Mutating a nanobody against a MarR-type helix-turn-helix protein

The target is an HTH marR-type domain-containing protein from unclassified Candidatus Micrarchaeota: MDNLRPLLKLKACRSILALKDVTQEWYISKLAGQSEATYVFTTCLVRKLQNLGLVECKPKGRAKIVKLTEKGMSLANSLEDMVKLTKLSANP

The starting binder is a nanobody of 116 residues: QVQLQESGGGLVQAGGSLRLSCVASGRLSSDTVMVWFRQAPGKERKFVAAIDRGFTDYAESVKGRFTISRDNAKNTVHLQMNSLKPEDTAVYYCHSADTDTGKEYWGKGTQVTVSS

Predicted structure:
Amino acid sequence: MDNLRPLLKLKACRSILALKDVTQEWYISKLAGQSEATYVFTTCLVRKLQNLGLVECKPKGRAKIVKLTEKGMSLANSLEDMVKLTKLSANP
Amino acid sequence: QVQLQESGGGLVQAGGSLRLSCVASGRLSSDTVMVWFRQAPGKERKFVAAIDRGFTDYAESVKGRFTISRDNAKNTVHLQMNSLKPEDTAVYYCHSADTDTGKEYWGKGTQVTVSS
């Protein structure tokens, strides 16, 4: 439960779901922008995800690129399913 | 408790250079993220550059022109700004966070004005 709670925050969920798009090179500033989160929040999230084996970070020059691991993709798919289950079919 | 103090702002002609500094008054761990933001009049605060454990990240609008660096011995982060343009005119803020504790710190800002 303690490792899950911070991952269920809205900006954390947005970040994890954004990483599913494997056509993008996700450096931290790009991920933060896509998730409407601060750079600091996104950095902390990525470190937590890396410690849990949910993402890997690969150097590219002086930058680093964030990618989901297989375990991370499984988590991202589960979050997506949760979102779909709560999604309204039409505007209220 | 950490306090951040920016310096190095001023008025410069387009094409010129400035070097901003941000000095921390407390101990910062090697895990501390240091970030520069800027805010132009009437606009949202925008990310400029960050440094984290030697990795750097830049907004697309400043890549190749700005360089962030860190001097851990002096608790100082620098932003070297070259090839300045009028659209770089803004108040520049230093921001840090300790990723272990989650504590965040902000500077007061320093004005940068680039004349055409």

Residues are numbered sequentially along each chain, not by an antibody scheme. On the target, the site includes a helical surface bearing Tyr39, Val40, Thr43 and Cys44, hydrogen-bonding groups at Ile28 and Ser29, and the positively charged Arg47, Arg62 and Lys64. All structures and effects described here are computed predictions, and real binding may differ.

The first mutant has tyrosine in place of His95, in the binder's CDR3, and is predicted to bind much as before. Either ring rests against the target's Val40, so the larger one seems to add little. A hydrogen bond from binder Asp57 to target Tyr39 disappears. The starting design remains the parent sequence, which is replaced only when a mutant improves on it.

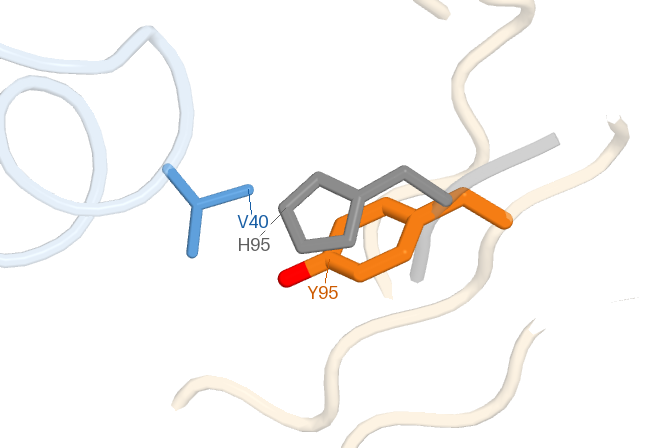
Tyrosine in place of His95 beside target Val40, with the old side chain gray, the new one orange and the target's residues blue. These views use one predicted model apiece and draw its polar contacts as dashes; only those that persist from model to model count as bonds in the text.

The predicted effect of aspartate in place of Phe55 in CDR2, with alanine in place of Thr99 in CDR3, is negative. Phe55 lies against the target's Pro59, Ala63 and Lys64, whereas aspartate only grazes that region. Alanine gives up threonine's packing against target Cys44 and Arg47 and its hydrogen bond to the latter. Either loss could be responsible.

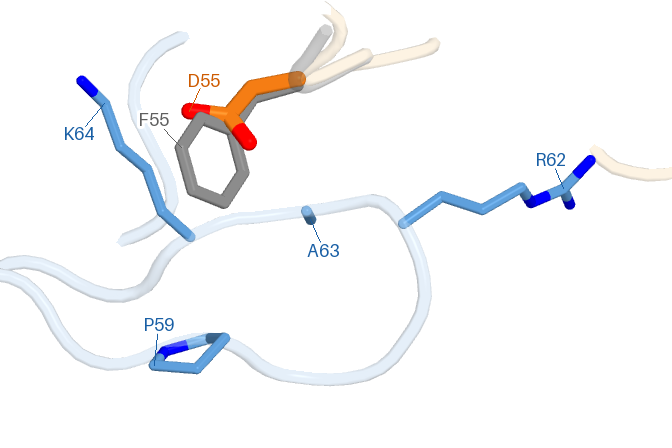
Aspartate in place of Phe55, with target Pro59, Arg62, Ala63 and Lys64.

Once tryptophan is introduced in place of Arg53 in CDR2, the modelled interaction weakens. The mutation removes a positive charge close to the target's Arg47, which might seem helpful, but tryptophan makes hardly any contact there. The bond from binder Asp57 to target Tyr39 is lost, as it is in the neutral first mutant, so the contacts do not explain the decline.

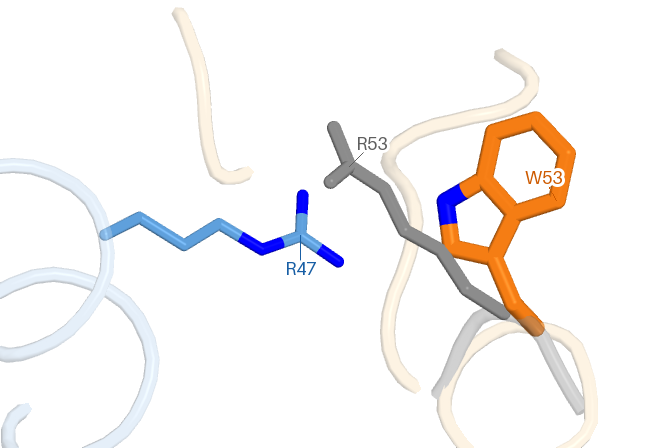
Tryptophan in place of Arg53, near target Arg47.

With glutamate in place of Asp57 in CDR2 and leucine in place of Thr99, the binder is expected to bind about as before. Glutamate keeps the hydrogen bonds to the target's Ile28 and Ser29 backbone and to Ser29 and Tyr39, while also reaching Tyr27. Leucine trades a hydrogen bond to target Arg47 for contact with Thr43. Together, the longer side chains appear to be tolerated.

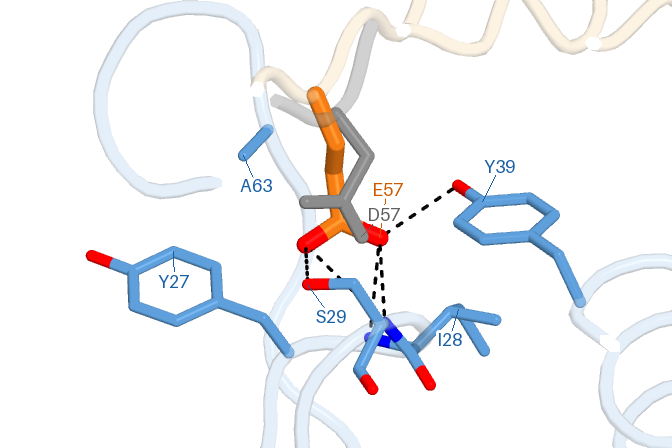
Glutamate in place of Asp57, with target Tyr27, Ile28, Ser29 and Tyr39.

The computed effect of aspartate in place of Glu104 in CDR3 is neutral. Glutamate only brushes the target's Val40, and the shorter acid makes no lasting contact. Elsewhere, the binder gains bonds to target Tyr27 and Ser29 but loses others to Lys64 and Tyr39, changes that may offset each other.

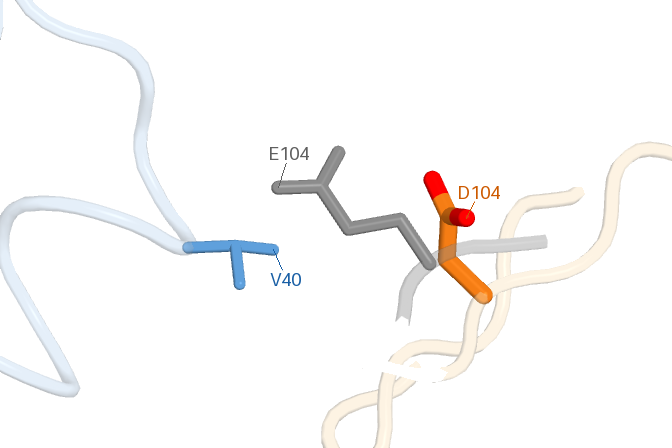
Aspartate in place of Glu104, near target Val40.

Once lysine is introduced in place of Asp31 in CDR1 and tyrosine in place of Asp52 in CDR2, the predicted interaction weakens sharply. In the parent sequence, both aspartates form salt bridges with the target's Arg47, and Asp52 also pairs with its Lys64. The mutant cannot be placed reliably on the target. Removing the acids and adding a positive charge probably spoils the electrostatic match, though neither mutation is tested alone.

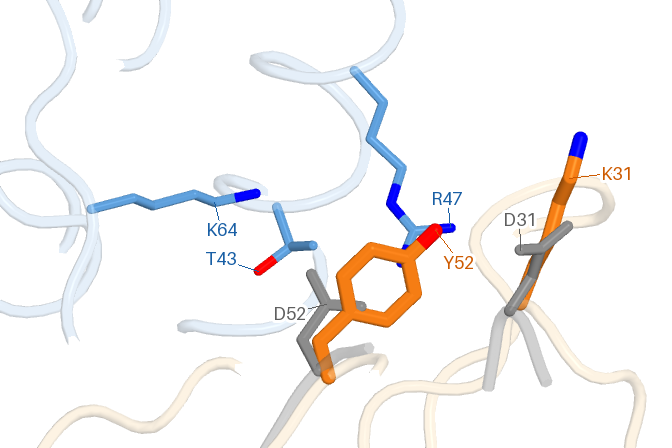
Lysine in place of Asp31 and tyrosine in place of Asp52, overlaid on the parent's pose, with target Thr43, Arg47 and Lys64.

With asparagine in place of Asp57, the binder is predicted to bind far less avidly. The aspartate hydrogen-bonds to the target's backbone at Ile28 and Ser29, and without it no dependable binding arrangement emerges. Asparagine is nearly the same size but uncharged, with a hydrogen-bond donor replacing an acceptor oxygen. Since glutamate is tolerated here, the carboxylate seems to matter more than side-chain length.

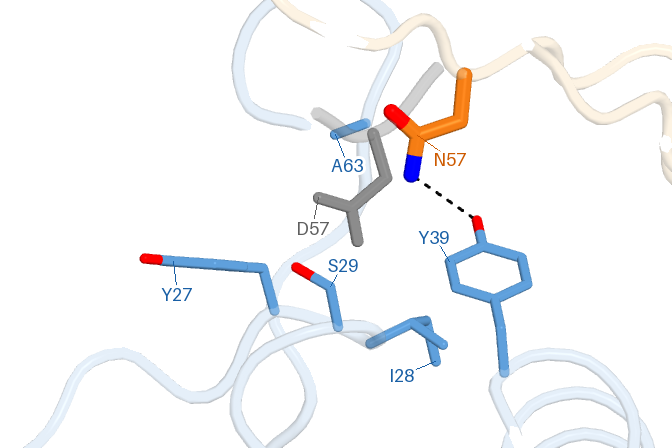
Asparagine in place of Asp57, with target Tyr27, Ile28, Ser29 and Tyr39.

The modelled effect of tryptophan in place of Ala50 and methionine in place of Phe55, both in CDR2, is strongly negative. Ala50 sits against the target's Tyr39, where a bulky ring may not fit, and methionine removes the flat surface that meets target Pro59, Ala63 and Lys64. The mutant's position on the target is uncertain, so both explanations remain tentative.

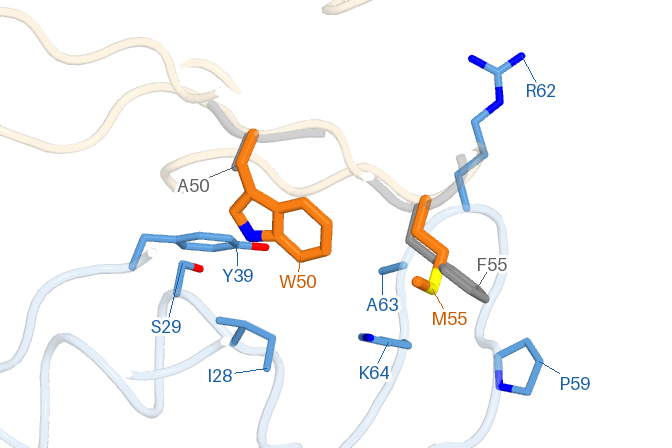
Tryptophan in place of Ala50 and methionine in place of Phe55, overlaid on the parent's pose, with target residues including Tyr39, Pro59, Ala63 and Lys64.

Once tyrosine is introduced in place of Phe55 and serine in place of Thr56, the computed interaction persists essentially unaltered. Tyrosine covers the same target residues as phenylalanine. Binder position 56 bonds to target Arg62 backbone to backbone, which serine can do as well as threonine. The parent sequence is still the starting design.

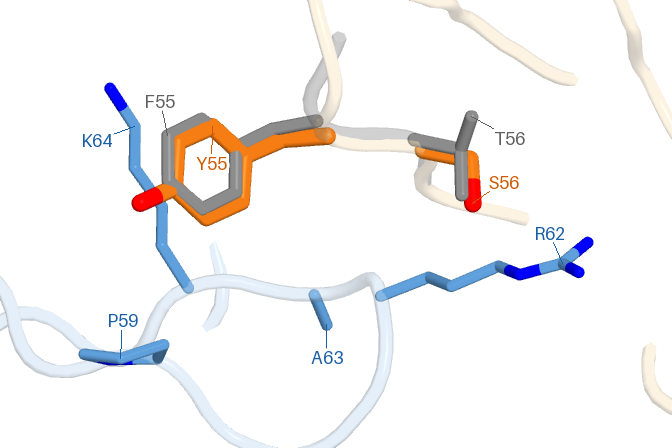
Tyrosine in place of Phe55 and serine in place of Thr56, with target Pro59, Arg62, Ala63 and Lys64.

With glutamate in place of Gly54 in CDR2 and methionine in place of Glu104, the binder is expected to bind more avidly. Glycine scarcely meets the target's Arg62, whereas Glu54 forms a backbone hydrogen bond with it and brings negative charge toward a basic region. Methionine, like the glutamate it replaces, only skims target Val40. Both mutations enter the parent sequence.

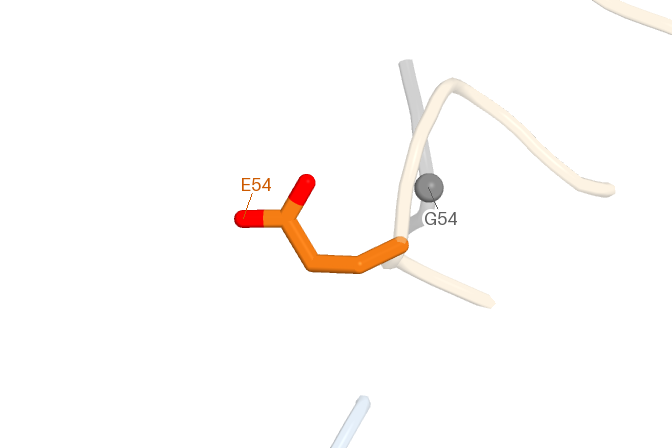
Glutamate in place of Gly54, with no target residue close enough to be drawn.

The predicted effect of methionine in place of Asp31 and glutamine in place of Glu54 is neutral. Methionine stays against the target's Arg47 without the salt bridge, and glutamine loses the backbone bond to target Arg62. The binder's Asp100 now pairs with Arg47, which may compensate. Neither mutation is kept.

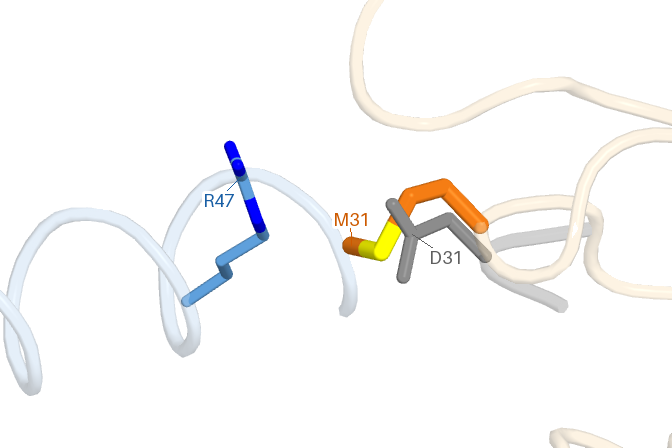
Methionine in place of Asp31, beside target Arg47.

Once tyrosine is introduced in place of His95 in the current parent sequence, the modelled interaction weakens. Tyrosine meets the target's Val40 more fully than histidine now does, but the salt bridge from binder Asp31 to target Arg47 is lost, perhaps outweighing that gain. A mutation that is neutral in one background can thus be costly in another.

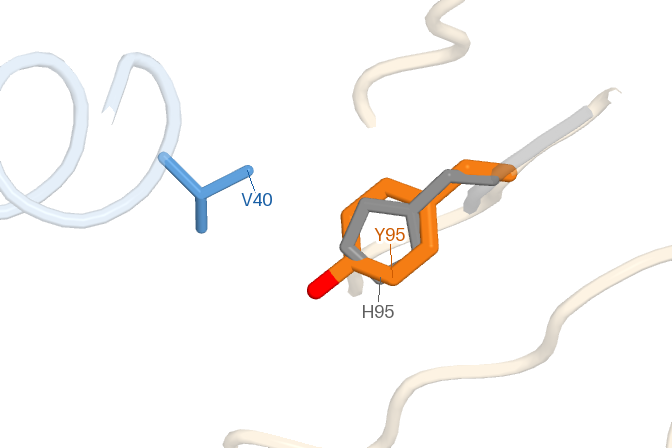
Tyrosine in place of His95, beside target Val40.

With glutamate back in place of Met104, the binder is predicted to bind less avidly. This single reversal suggests that methionine contributes to the earlier paired gain. Both side chains make only marginal contact with the target's Val40, so the contacts do not reveal why.

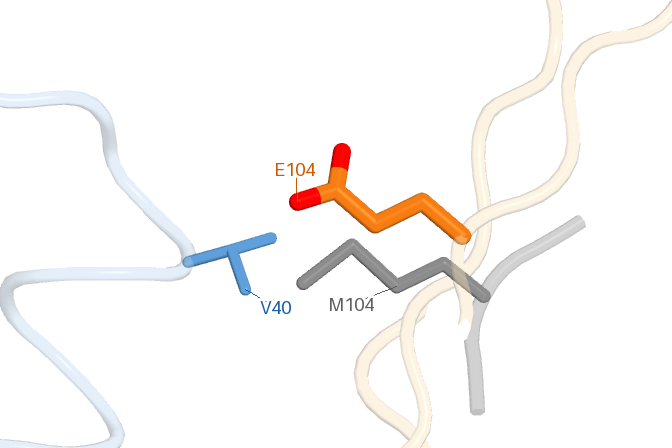
Glutamate in place of Met104, near target Val40.

The computed effect of leucine in place of Ala97 in CDR3 is positive. Alanine reaches only the target's Val40, while leucine extends to Thr43 and Cys44, probably burying more of the helix surface. Nearby, binder Thr99 loses its contact with target Cys44 and its hydrogen bond to Arg47, and binder Asp100 gains a salt bridge to that arginine. Leu97 joins the parent sequence.

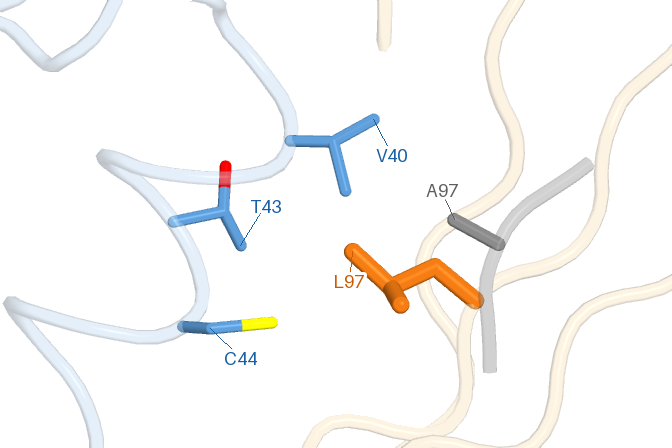
Leucine in place of Ala97, with target Val40, Thr43 and Cys44.

Once isoleucine is introduced in place of Leu97 and glutamate in place of Met104, the predicted interaction strengthens. Isoleucine keeps contact with the target's Val40 and Cys44, while binder Thr99 takes over at target Thr43. Position 104 remains peripheral. Because glutamate there is unfavorable alone in the earlier background, a better fit of the beta-branched isoleucine is plausible, though this mutant does not isolate it. Both mutations are carried forward.

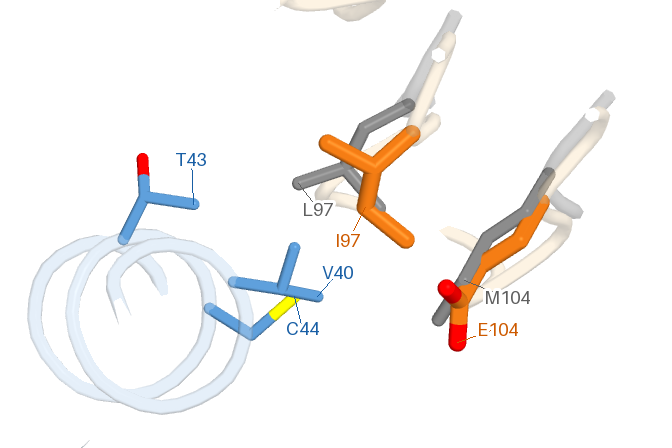
Isoleucine in place of Leu97 and glutamate in place of Met104, with target Val40, Thr43 and Cys44.

With glycine in place of Asp57, the binder is expected to bind far less avidly. Glycine has no side chain to bond with the target's Ile28 and Ser29 or lean against Tyr39, and the model finds no convincing placement. As with asparagine, the missing carboxylate is the likely cause.

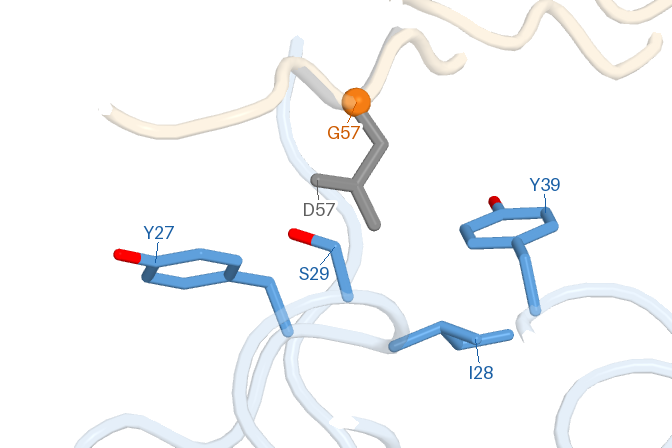
Glycine in place of Asp57, overlaid on the parent's pose, with target Tyr27, Ile28, Ser29 and Tyr39.

The modelled effect of arginine in place of Val33 in CDR1 is strongly negative. Valine lies in light contact with the target's Tyr39 and Thr43. The mutant docks differently, with arginine against target Tyr27 and hydrogen-bonded to Ser29, suggesting that the original arrangement cannot accommodate a long, charged side chain here. The mutation is not kept.

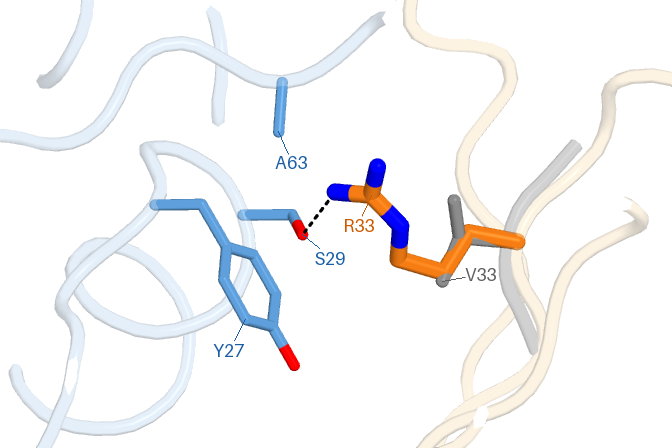
Arginine in place of Val33, with the parent overlaid on the mutant's pose, beside target Tyr27, Ser29 and Ala63.

The best design has glutamate in place of Gly54 and isoleucine in place of Ala97. Its interface is modelled with confidence, and it is predicted to bind far better than the starting design.

Its sequence is: QVQLQESGGGLVQAGGSLRLSCVASGRLSSDTVMVWFRQAPGKERKFVAAIDREFTDYAESVKGRFTISRDNAKNTVHLQMNSLKPEDTAVYYCHSIDTDTGKEYWGKGTQVTVSS

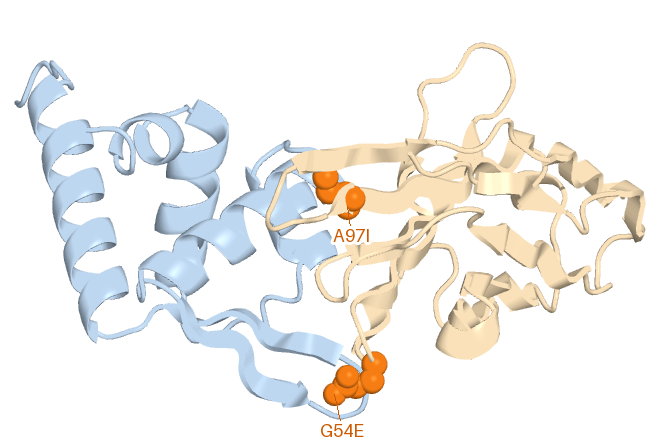
The final complex, with the target pale blue, the binder pale orange and the side chains that differ from the start as orange spheres.

The predictions favor a binder with a carboxylate at position 57, facing the target's Ile28 and Ser29, and acidic residues at 31, 52 and 100 to meet the target's Arg47 and Lys64, although Asp31 appears replaceable. They also favor an aromatic ring at binder position 55, backbone bonds from Glu54 and position 56 to target Arg62, and a branched hydrophobic side chain at 97 against target Val40 and Cys44. They argue against removing the charge at binder position 57, replacing Asp31 and Asp52 together with lysine and tyrosine, and placing arginine at 33 or tryptophan at 53. Keeping binder position 50 small beside the target's Tyr39 also looks prudent, though that evidence comes from a double mutant.